Substitutions in an antibody Fv against an HPr domain-containing protein

The target is an HPr domain-containing protein from Leptotrichiaceae.

Target sequence: MKSIKLKIKNEQGLHARPSTKFVNFTENFNGDISVIANGERVDGKNIMGLMLLSLGLGDEFVVEANSITGNEKDEIDILSKLKNLVEVLKFNE

Starting Fv, numbered sequentially along each chain: VH: QVQLVQSGAEVKKPGASVKVSCKASGYTFIDADIHWVRQAPGQGLEWVGWINTDLGLIFYAQKFRGRVTMTRDTSISTAYMELSRLRSDDTAVYYCARTDIYDHHLPFDYWGRGTLVTVSS VL: QAVLTQPPSVSGAPGQRVTISCTGSSSNIGSIYRVHWYQQLPGTAPKLLIYGNNNRPSGVPDRFSGSKSGTSASLAITGLQAEDEADYYCQSVDFSLSAFVFGGGTQLTVL

Predicted starting complex, target first:
Amino acid sequence: MKSIKLKIKNEQGLHARPSTKFVNFTENFNGDISVIANGERVDGKNIMGLMLLSLGLGDEFVVEANSITGNEKDEIDILSKLKNLVEVLKFNE
Amino acid sequence: QVQLVQSGAEVKKPGASVKVSCKASGYTFIDADIHWVRQAPGQGLEWVGWINTDLGLIFYAQKFRGRVTMTRDTSISTAYMELSRLRSDDTAVYYCARTDIYDHHLPFDYWGRGTLVTVSS
Amino acid sequence: QAVLTQPPSVSGAPGQRVTISCTGSSSNIGSIYRVHWYQQLPGTAPKLLIYGNNNRPSGVPDRFSGSKSGTSASLAITGLQAEDEADYYCQSVDFSLSAFVFGGGTQLTVL
């Protein structure tokens, strides 16, 4: 299992479009993706759960990737892609 | 001015269905989501569900799953809620309300005036 | 059964201060989600009164204020006026229910 801390960089935060883009990366990951913010843990493959976290510009959250086969390269790869989506591309917004 | 204009009152028999409309004006329709909230006579507010107007994603309260359908038509800036297999305890005023996608706090910042649905035998 | 607990009624005289409590749990008010308040005048739709725990929308007088602490929130109304006679609802999200949730409502009477 690998984890990373990310920060929201887009003005609109984690609304429907960003949440959908996030899940486009996570839905086919062979394992569990969890998103943790301020004590709440949601399934990183669940769009509604992500939106309900109400994360806005500058808010921080943790992503945990746990491959069902224990493949650390796959865990690092998905977290790297999510970091690029969230912090570099800012959800393309 | 932001406005949410709802369809008129409905009287239905048990077992029927009702479809309520909510036409938005005064803003870009896909910049806010539509929620449906009901209020039985003399009772409080109850959240029914949520439709994302841009992508058409839908989220229903567990109580209504299997009986409610939420849709929207972006070409006419209108959201719809259909409730099937109506029971007498579905008698309520049904409100549409919106959440601005630019406010991540998700307050219901504007409300329709409500549509009374009466279910009686 | 409302998920959030409010007193069924409160009352006050003109000019006085009243507070309306909203009690929840760690799965709703005690979580990340902000608390919002709505005013419902008799025969009308609810209207956003306070959002994000303590922010007033444009047009809401500054005698209305909100706060949140732990698993509870509070609406305060100072300088009470006859026109404040209404029902007041708190609202949050419950992460265990995956739902938007309201308090049961509080009827404010101005004596």

All complexes here are computer models, and the binding outcomes are predicted from them rather than measured.

The first mutant carries heavy D54N and I101T. In the starting design, heavy Asp54 in CDR-H2 forms a salt bridge with target Arg17, and heavy Ile101 in CDR-H3 grazes target Gln12 and His15. Predicted affinity falls. Asn54 only brushes Arg17, and Thr101 keeps a faint contact with Gln12. Losing the charge pair is the likely cause, though the substitutions are not separated.

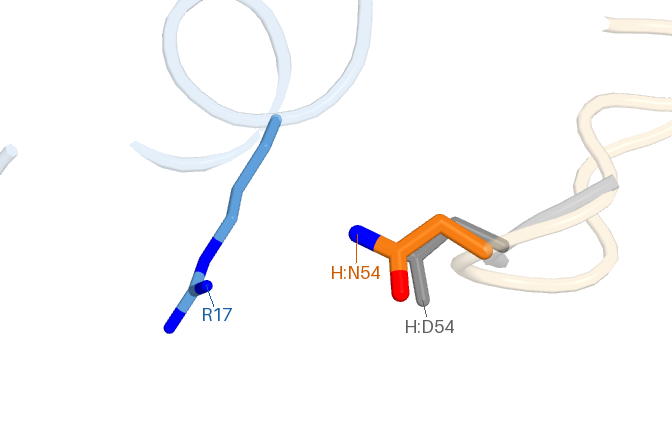
Heavy D54N beside target Arg17, with the old side chain in gray, the new one in orange and the target's residues in blue. Each close-up shows one of several predicted models, with close polar atoms joined by dashes; some don't hold up in repeat predictions, and the text doesn't count them.

Heavy F59S replaces a CDR-H2 phenylalanine that lies against Met48 and Met51 on a target helix. The mutant is predicted to bind far more weakly than the starting design. It has no reliable pose, but a small polar serine probably cannot cover the methionines as the ring does.

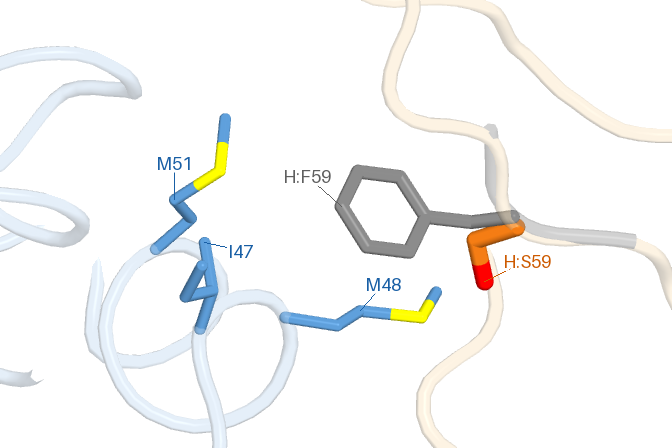
Heavy F59S, overlaid on the earlier design's pose, with target Ile47, Met48 and Met51.

Nearby in CDR-H2, heavy L57R changes a leucine that rests on target Ile47. The modelled interaction gets much weaker. The placement of the complex is uncertain, and a long, charged side chain is plausibly a poor partner for this nonpolar spot.

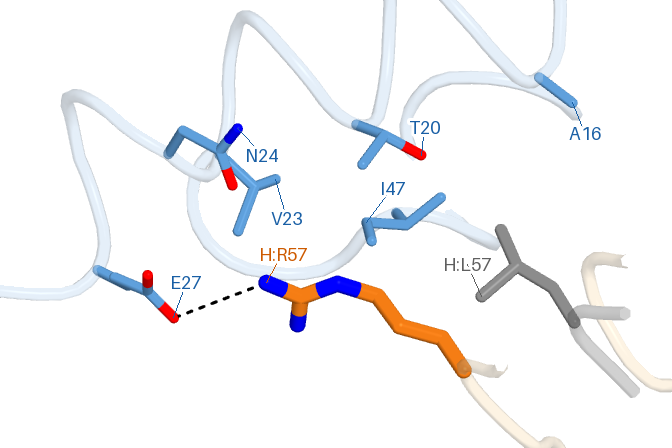
Heavy L57R among target residues including Ala16, Thr20 and Ile47.

The next mutant pairs heavy W50F with light S31K. Heavy Trp50 in CDR-H2 spans target Met48, Met51 and Leu52, while light Ser31 in CDR-L1 just reaches target Glu40. Predicted affinity falls sharply. Phe50 keeps the methionines but loses Leu52, and Lys31 grazes target Asn38. Neighboring contacts shift too: light Phe100 trades target Leu52 for Met48, and heavy Phe59 leaves Met51. The smaller ring may underfill this patch, although the lysine could contribute.

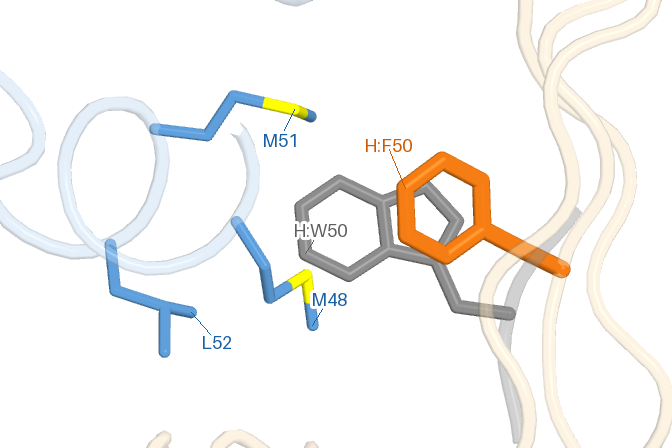
Heavy W50F with target Met48, Met51 and Leu52.

Heavy D54A and H104Y alter the aspartate paired with target Arg17 and a CDR-H3 histidine that sits against target Ser54 and Gly56, its backbone hydrogen-bonded to Ser54. The pair is predicted to impair binding severely. Ala54 has no lasting contact, while Tyr104 keeps the backbone bond and Gly56 but no longer packs against Ser54. The missing salt bridge looks like the greater loss.

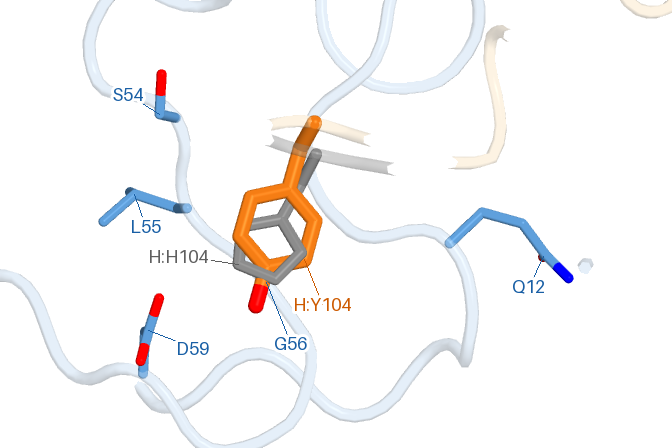
Heavy H104Y near target Gln12, Ser54, Leu55, Gly56 and Asp59.

Heavy D54I changes the salt-bridge partner of target Arg17 on its own. This mutant is predicted to bind far worse, and it yields no dependable pose. Isoleucine offers neither a charge nor side-chain hydrogen bonds, so the result supports the inference that Arg17 needs a carboxylate opposite it.

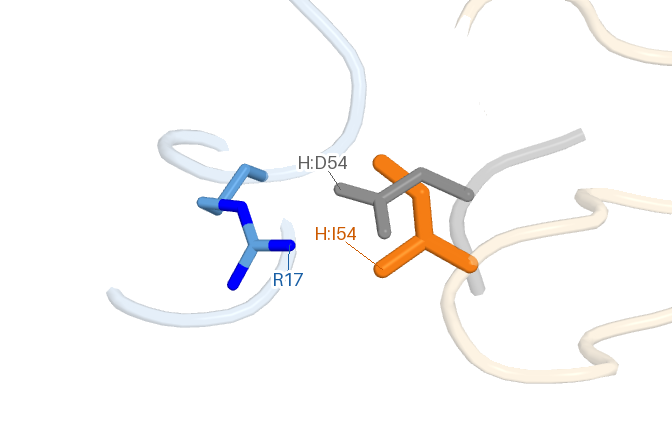
Heavy D54I next to target Arg17.

Heavy H104G comes with light V93T. The histidine contacts target Ser54 and Gly56, and the CDR-L3 valine touches target Leu52. The modelled interaction gets far weaker. New contacts cannot be assigned with confidence. Glycine removes the ring and may loosen CDR-H3, while threonine brings a hydroxyl to a nonpolar contact, and either could be responsible.

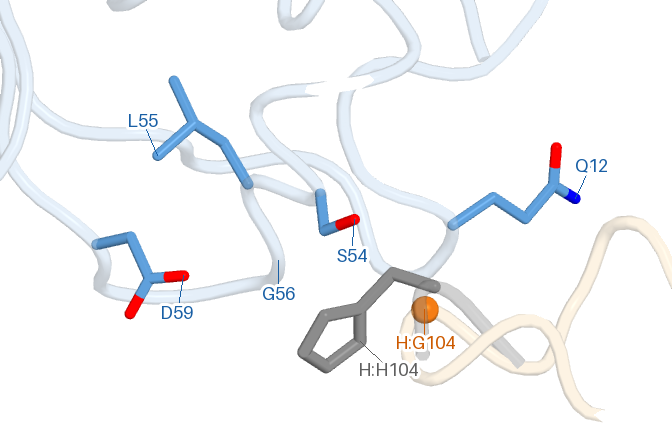
Heavy H104G, overlaid on the earlier design's pose, with target residues including Gln12, Ser54 and Gly56.

Heavy W50Y and L55F both lie in CDR-H2, where Trp50 covers target Met48, Met51 and Leu52, and heavy Leu55 meets target Ala16 and Arg17. Predicted affinity falls. Tyr50 merely brushes Ala16, and Phe55 lies against target Arg17 and Thr20. Heavy Phe59 moves from target Met51 to Ile47, and heavy His104 loses target Gly56. The interface seems to slip, perhaps because tyrosine cannot replace the broad tryptophan ring.

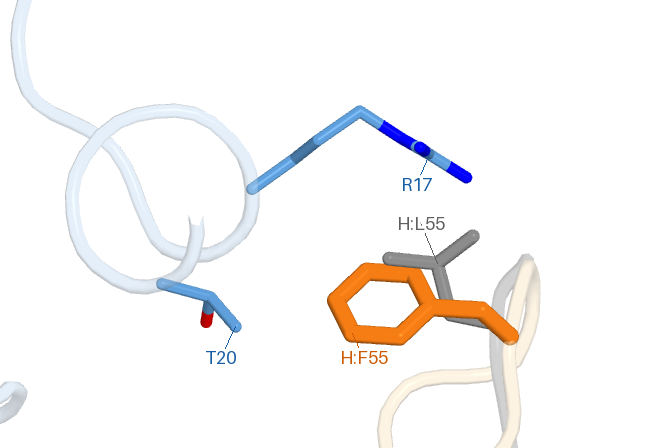
Heavy L55F with target Arg17 and Thr20, the earlier binder overlaid on the mutant's pose.

Heavy L55H and I101N replace the leucine on target Ala16 and Arg17 and the isoleucine that skims target Gln12 and His15. The mutant is predicted to bind much more weakly. No trustworthy pose emerges. Both substitutions make an aliphatic side chain polar, which may cost hydrophobic contact at either site.

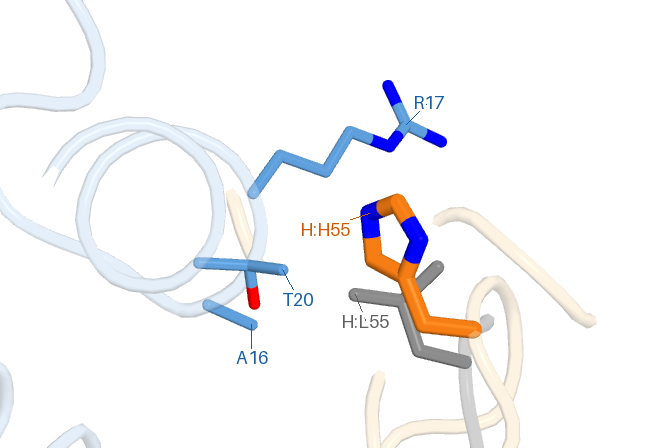
Heavy L55H with target Ala16, Arg17 and Thr20.

In CDR-H3, heavy Y102L replaces a tyrosine that leans on target Gln12. Predicted affinity is essentially unchanged, and the starting design remains the current lead. Leucine also rests on Gln12, suggesting that this contact needs neither the aromatic ring nor its hydroxyl.

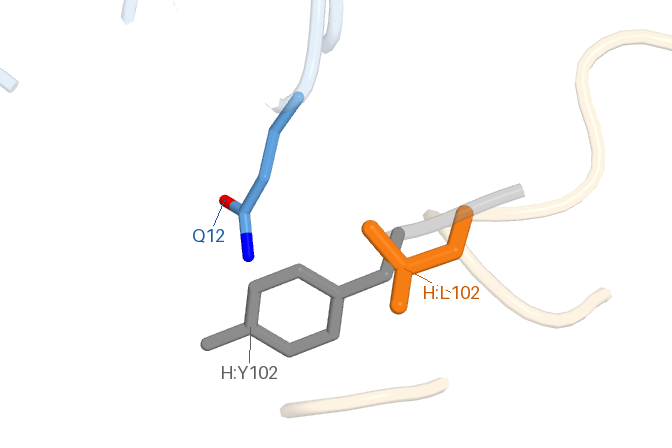
Heavy Y102L beside target Gln12.

Heavy L106R and P107D change adjacent CDR-H3 residues. Leu106 lightly touches target Met51 and Ser54, and Pro107 has no consistent target contact. Predicted affinity rises, and this mutant becomes the current lead. Arg106 hydrogen-bonds to Ser54 and the backbone of Met51, while Asp107 does not engage the target. Heavy Asp33 also gains a hydrogen bond to target His15, and heavy Ile101 settles against target Gln12 and His15. The gain could come from the arginine's bonds, from a loop reshaped by losing proline, or from both.

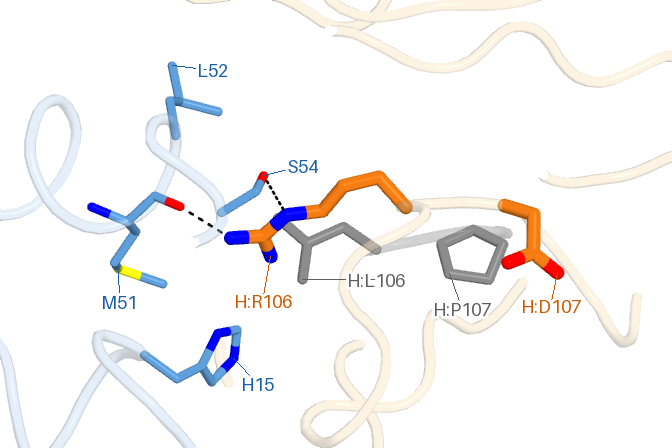
Heavy L106R and P107D with target His15, Met51, Leu52 and Ser54.

On this background, heavy F59A and R106S shorten the phenylalanine on target Met48 and Met51 and the arginine bonded to target Met51 and Ser54. The modelled interaction gets much weaker. Ala59 retains only Met48, and Ser106 only the bond to Ser54. Heavy Trp50 also loses target Leu52, and light Ser98 loses Met48. Given the result for F59S alone, the missing ring probably explains much of this.

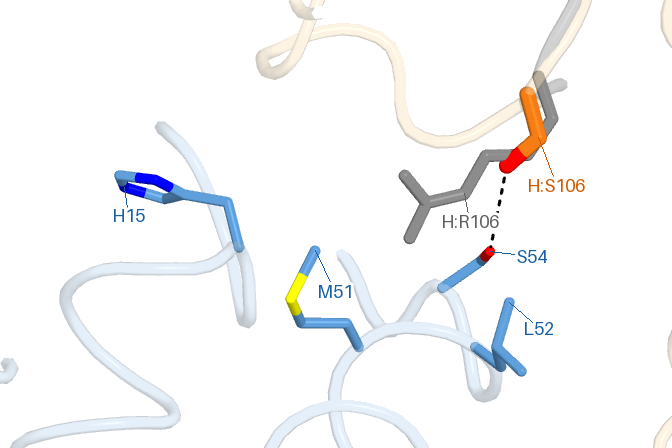
Heavy R106S with target His15, Met51, Leu52 and Ser54.

Heavy D33N and D54N turn two aspartates into amides. Asp33 in CDR-H1 hydrogen-bonds to target His15, and Asp54 pairs with target Arg17. Predicted affinity falls steeply, and the pose is too uncertain to read. Because asparagine roughly preserves shape, lost negative charge is the likely reason, though the share due to position 33 is unknown.

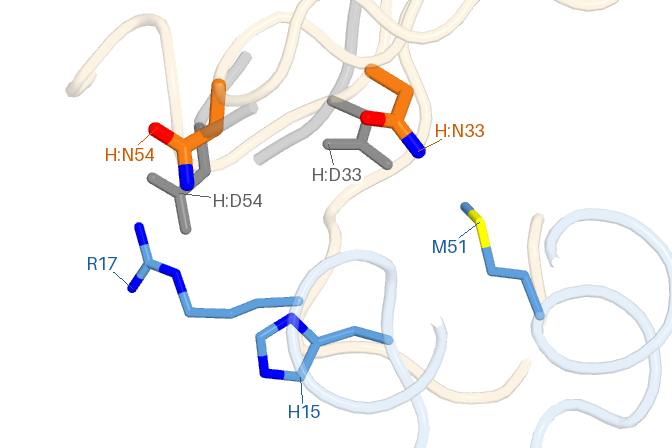
Heavy D33N and D54N with target His15, Arg17 and Met51.

Heavy R106K is combined with light S98E. The arginine bonds to target Met51 and Ser54, and the CDR-L3 serine touches target Met48. The mutant is predicted to bind more tightly and becomes the current lead. Glu98 keeps Met48 and adds a hydrogen bond to target Asn46, and heavy His104 gains one to the backbone of target Gln12. Lys106 makes no persistent contact, so the arginine's bonds appear dispensable here. Glutamate's longer reach is a plausible source of the gain, but it is not tested alone.

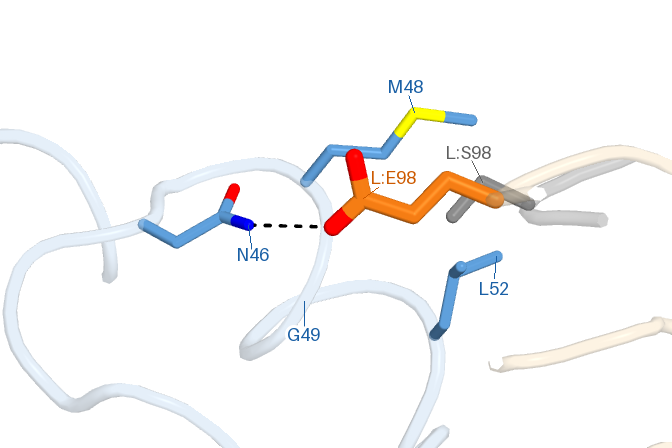
Light S98E with target Asn46, Met48, Gly49 and Leu52.

Heavy L55Y and light F95Y each introduce a tyrosine. The leucine contacts target Ala16 and Arg17, and the CDR-L3 phenylalanine lies across target Glu40, Val42 and Leu52. This mutant is predicted to bind worse than the current lead. Tyr55 keeps the leucine's partners and adds target Thr20, but Tyr95 holds only Glu40. Its hydroxyl may draw the ring away from the nonpolar Val42 and Leu52, although extra bulk at heavy 55 could also matter.

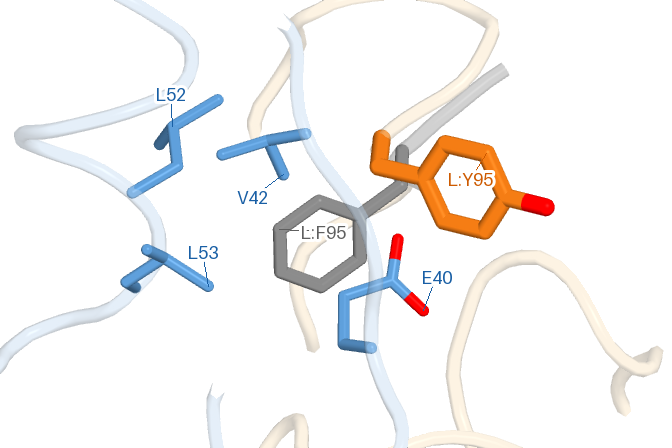
Light F95Y with target Glu40, Val42, Leu52 and Leu53.

Heavy N52F and L55I change two CDR-H2 residues that touch target Ala16, with the leucine also meeting target Arg17. Together they are predicted to impair binding greatly. Phe52 contacts Ala16 and Arg17, Ile55 only grazes target Thr20, and heavy Phe59 shifts from target Met51 to Ile47. The new ring may take the leucine's place and push the loop out of register.

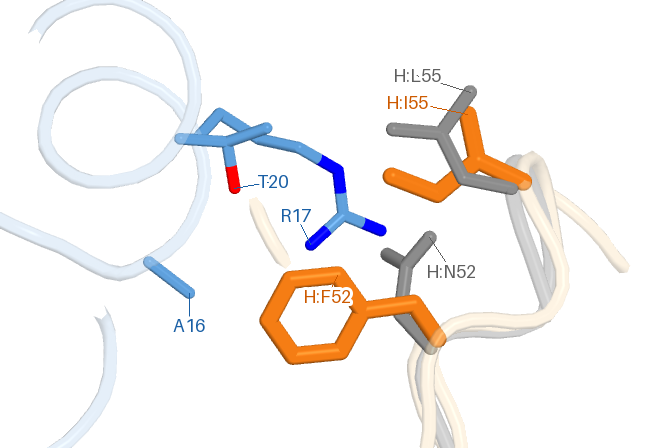
Heavy N52F and L55I with target Ala16, Arg17 and Thr20, the earlier binder overlaid on the mutant's pose.

Light Y33N replaces a CDR-L1 tyrosine that lies against target Leu52 in the current lead. The modelled interaction gets stronger, and the substitution is kept. Asn33 has no stable contact with the target, so its contacts do not explain the gain. Removing a bulky ring might let neighboring residues settle, but that is conjecture.

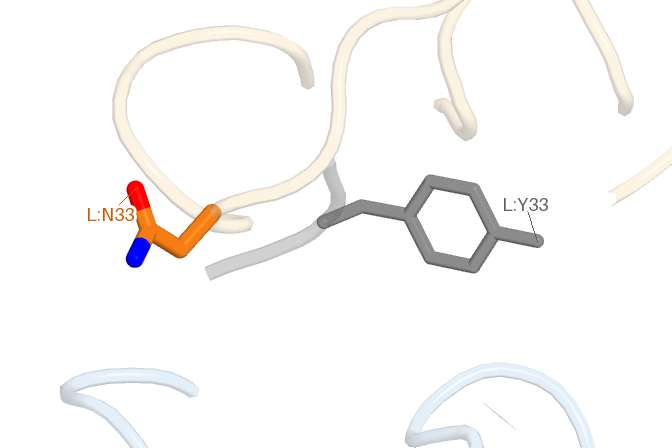
Light Y33N, the earlier binder overlaid on the mutant's pose, with no target residue near enough to draw.

This last mutant is the best design overall, carrying heavy L106K and P107D with light Y33N and S98E. It is predicted to bind far better than the starting design, and its interface is modelled with confidence.

Final Fv: VH: QVQLVQSGAEVKKPGASVKVSCKASGYTFIDADIHWVRQAPGQGLEWVGWINTDLGLIFYAQKFRGRVTMTRDTSISTAYMELSRLRSDDTAVYYCARTDIYDHHKDFDYWGRGTLVTVSS VL: QAVLTQPPSVSGAPGQRVTISCTGSSSNIGSINRVHWYQQLPGTAPKLLIYGNNNRPSGVPDRFSGSKSGTSASLAITGLQAEDEADYYCQSVDFSLEAFVFGGGTQLTVL

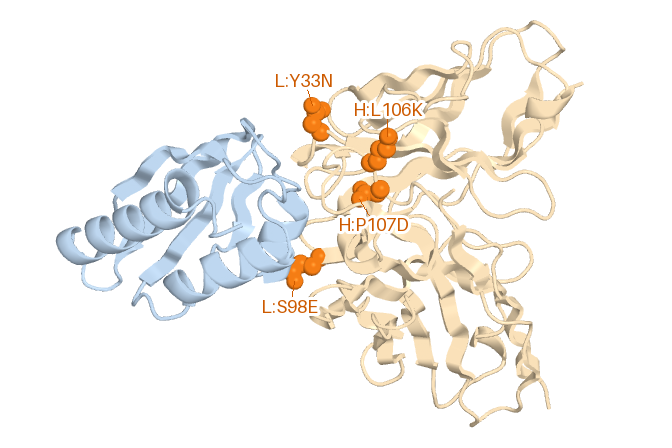
The whole final complex, with the target in pale blue, the binder in pale orange and side chains that differ from the start as orange spheres.

The predictions favor a binder that covers the target's helical patch of Met48, Met51 and Leu52 with nonpolar, mostly aromatic side chains. Heavy Trp50 and Phe59 lie over the methionines, and light Val93, Phe95 and Phe100 join Trp50 around Leu52. They also favor an acid at heavy 54 opposite target Arg17, flanked by a compact heavy Asn52 and an aliphatic heavy Leu55 against target Ala16.

Around this core, the favored design places hydrogen-bonding side chains: heavy Asp33 to target His15, heavy His104 to the backbone of target Gln12, light Ser31 to target Glu40 and light Glu98 to target Asn46. Heavy Ile101 adds packing against target Gln12 and His15, and heavy 102 accepts tyrosine or leucine. Asparagine is preferred to tyrosine at light 33. Heavy Lys106 and Asp107 make no steady contact, and their individual value is unresolved.

The predictions argue against neutralizing heavy Asp54, shrinking heavy Phe59 or putting arginine in place of heavy Leu57. With less certainty, since these changes come only in pairs, they also disfavor smaller rings at heavy 50, bulk at heavy 52, replacing heavy Leu55 or His104, and adding hydroxyls at light 93 or 95 beside target Leu52.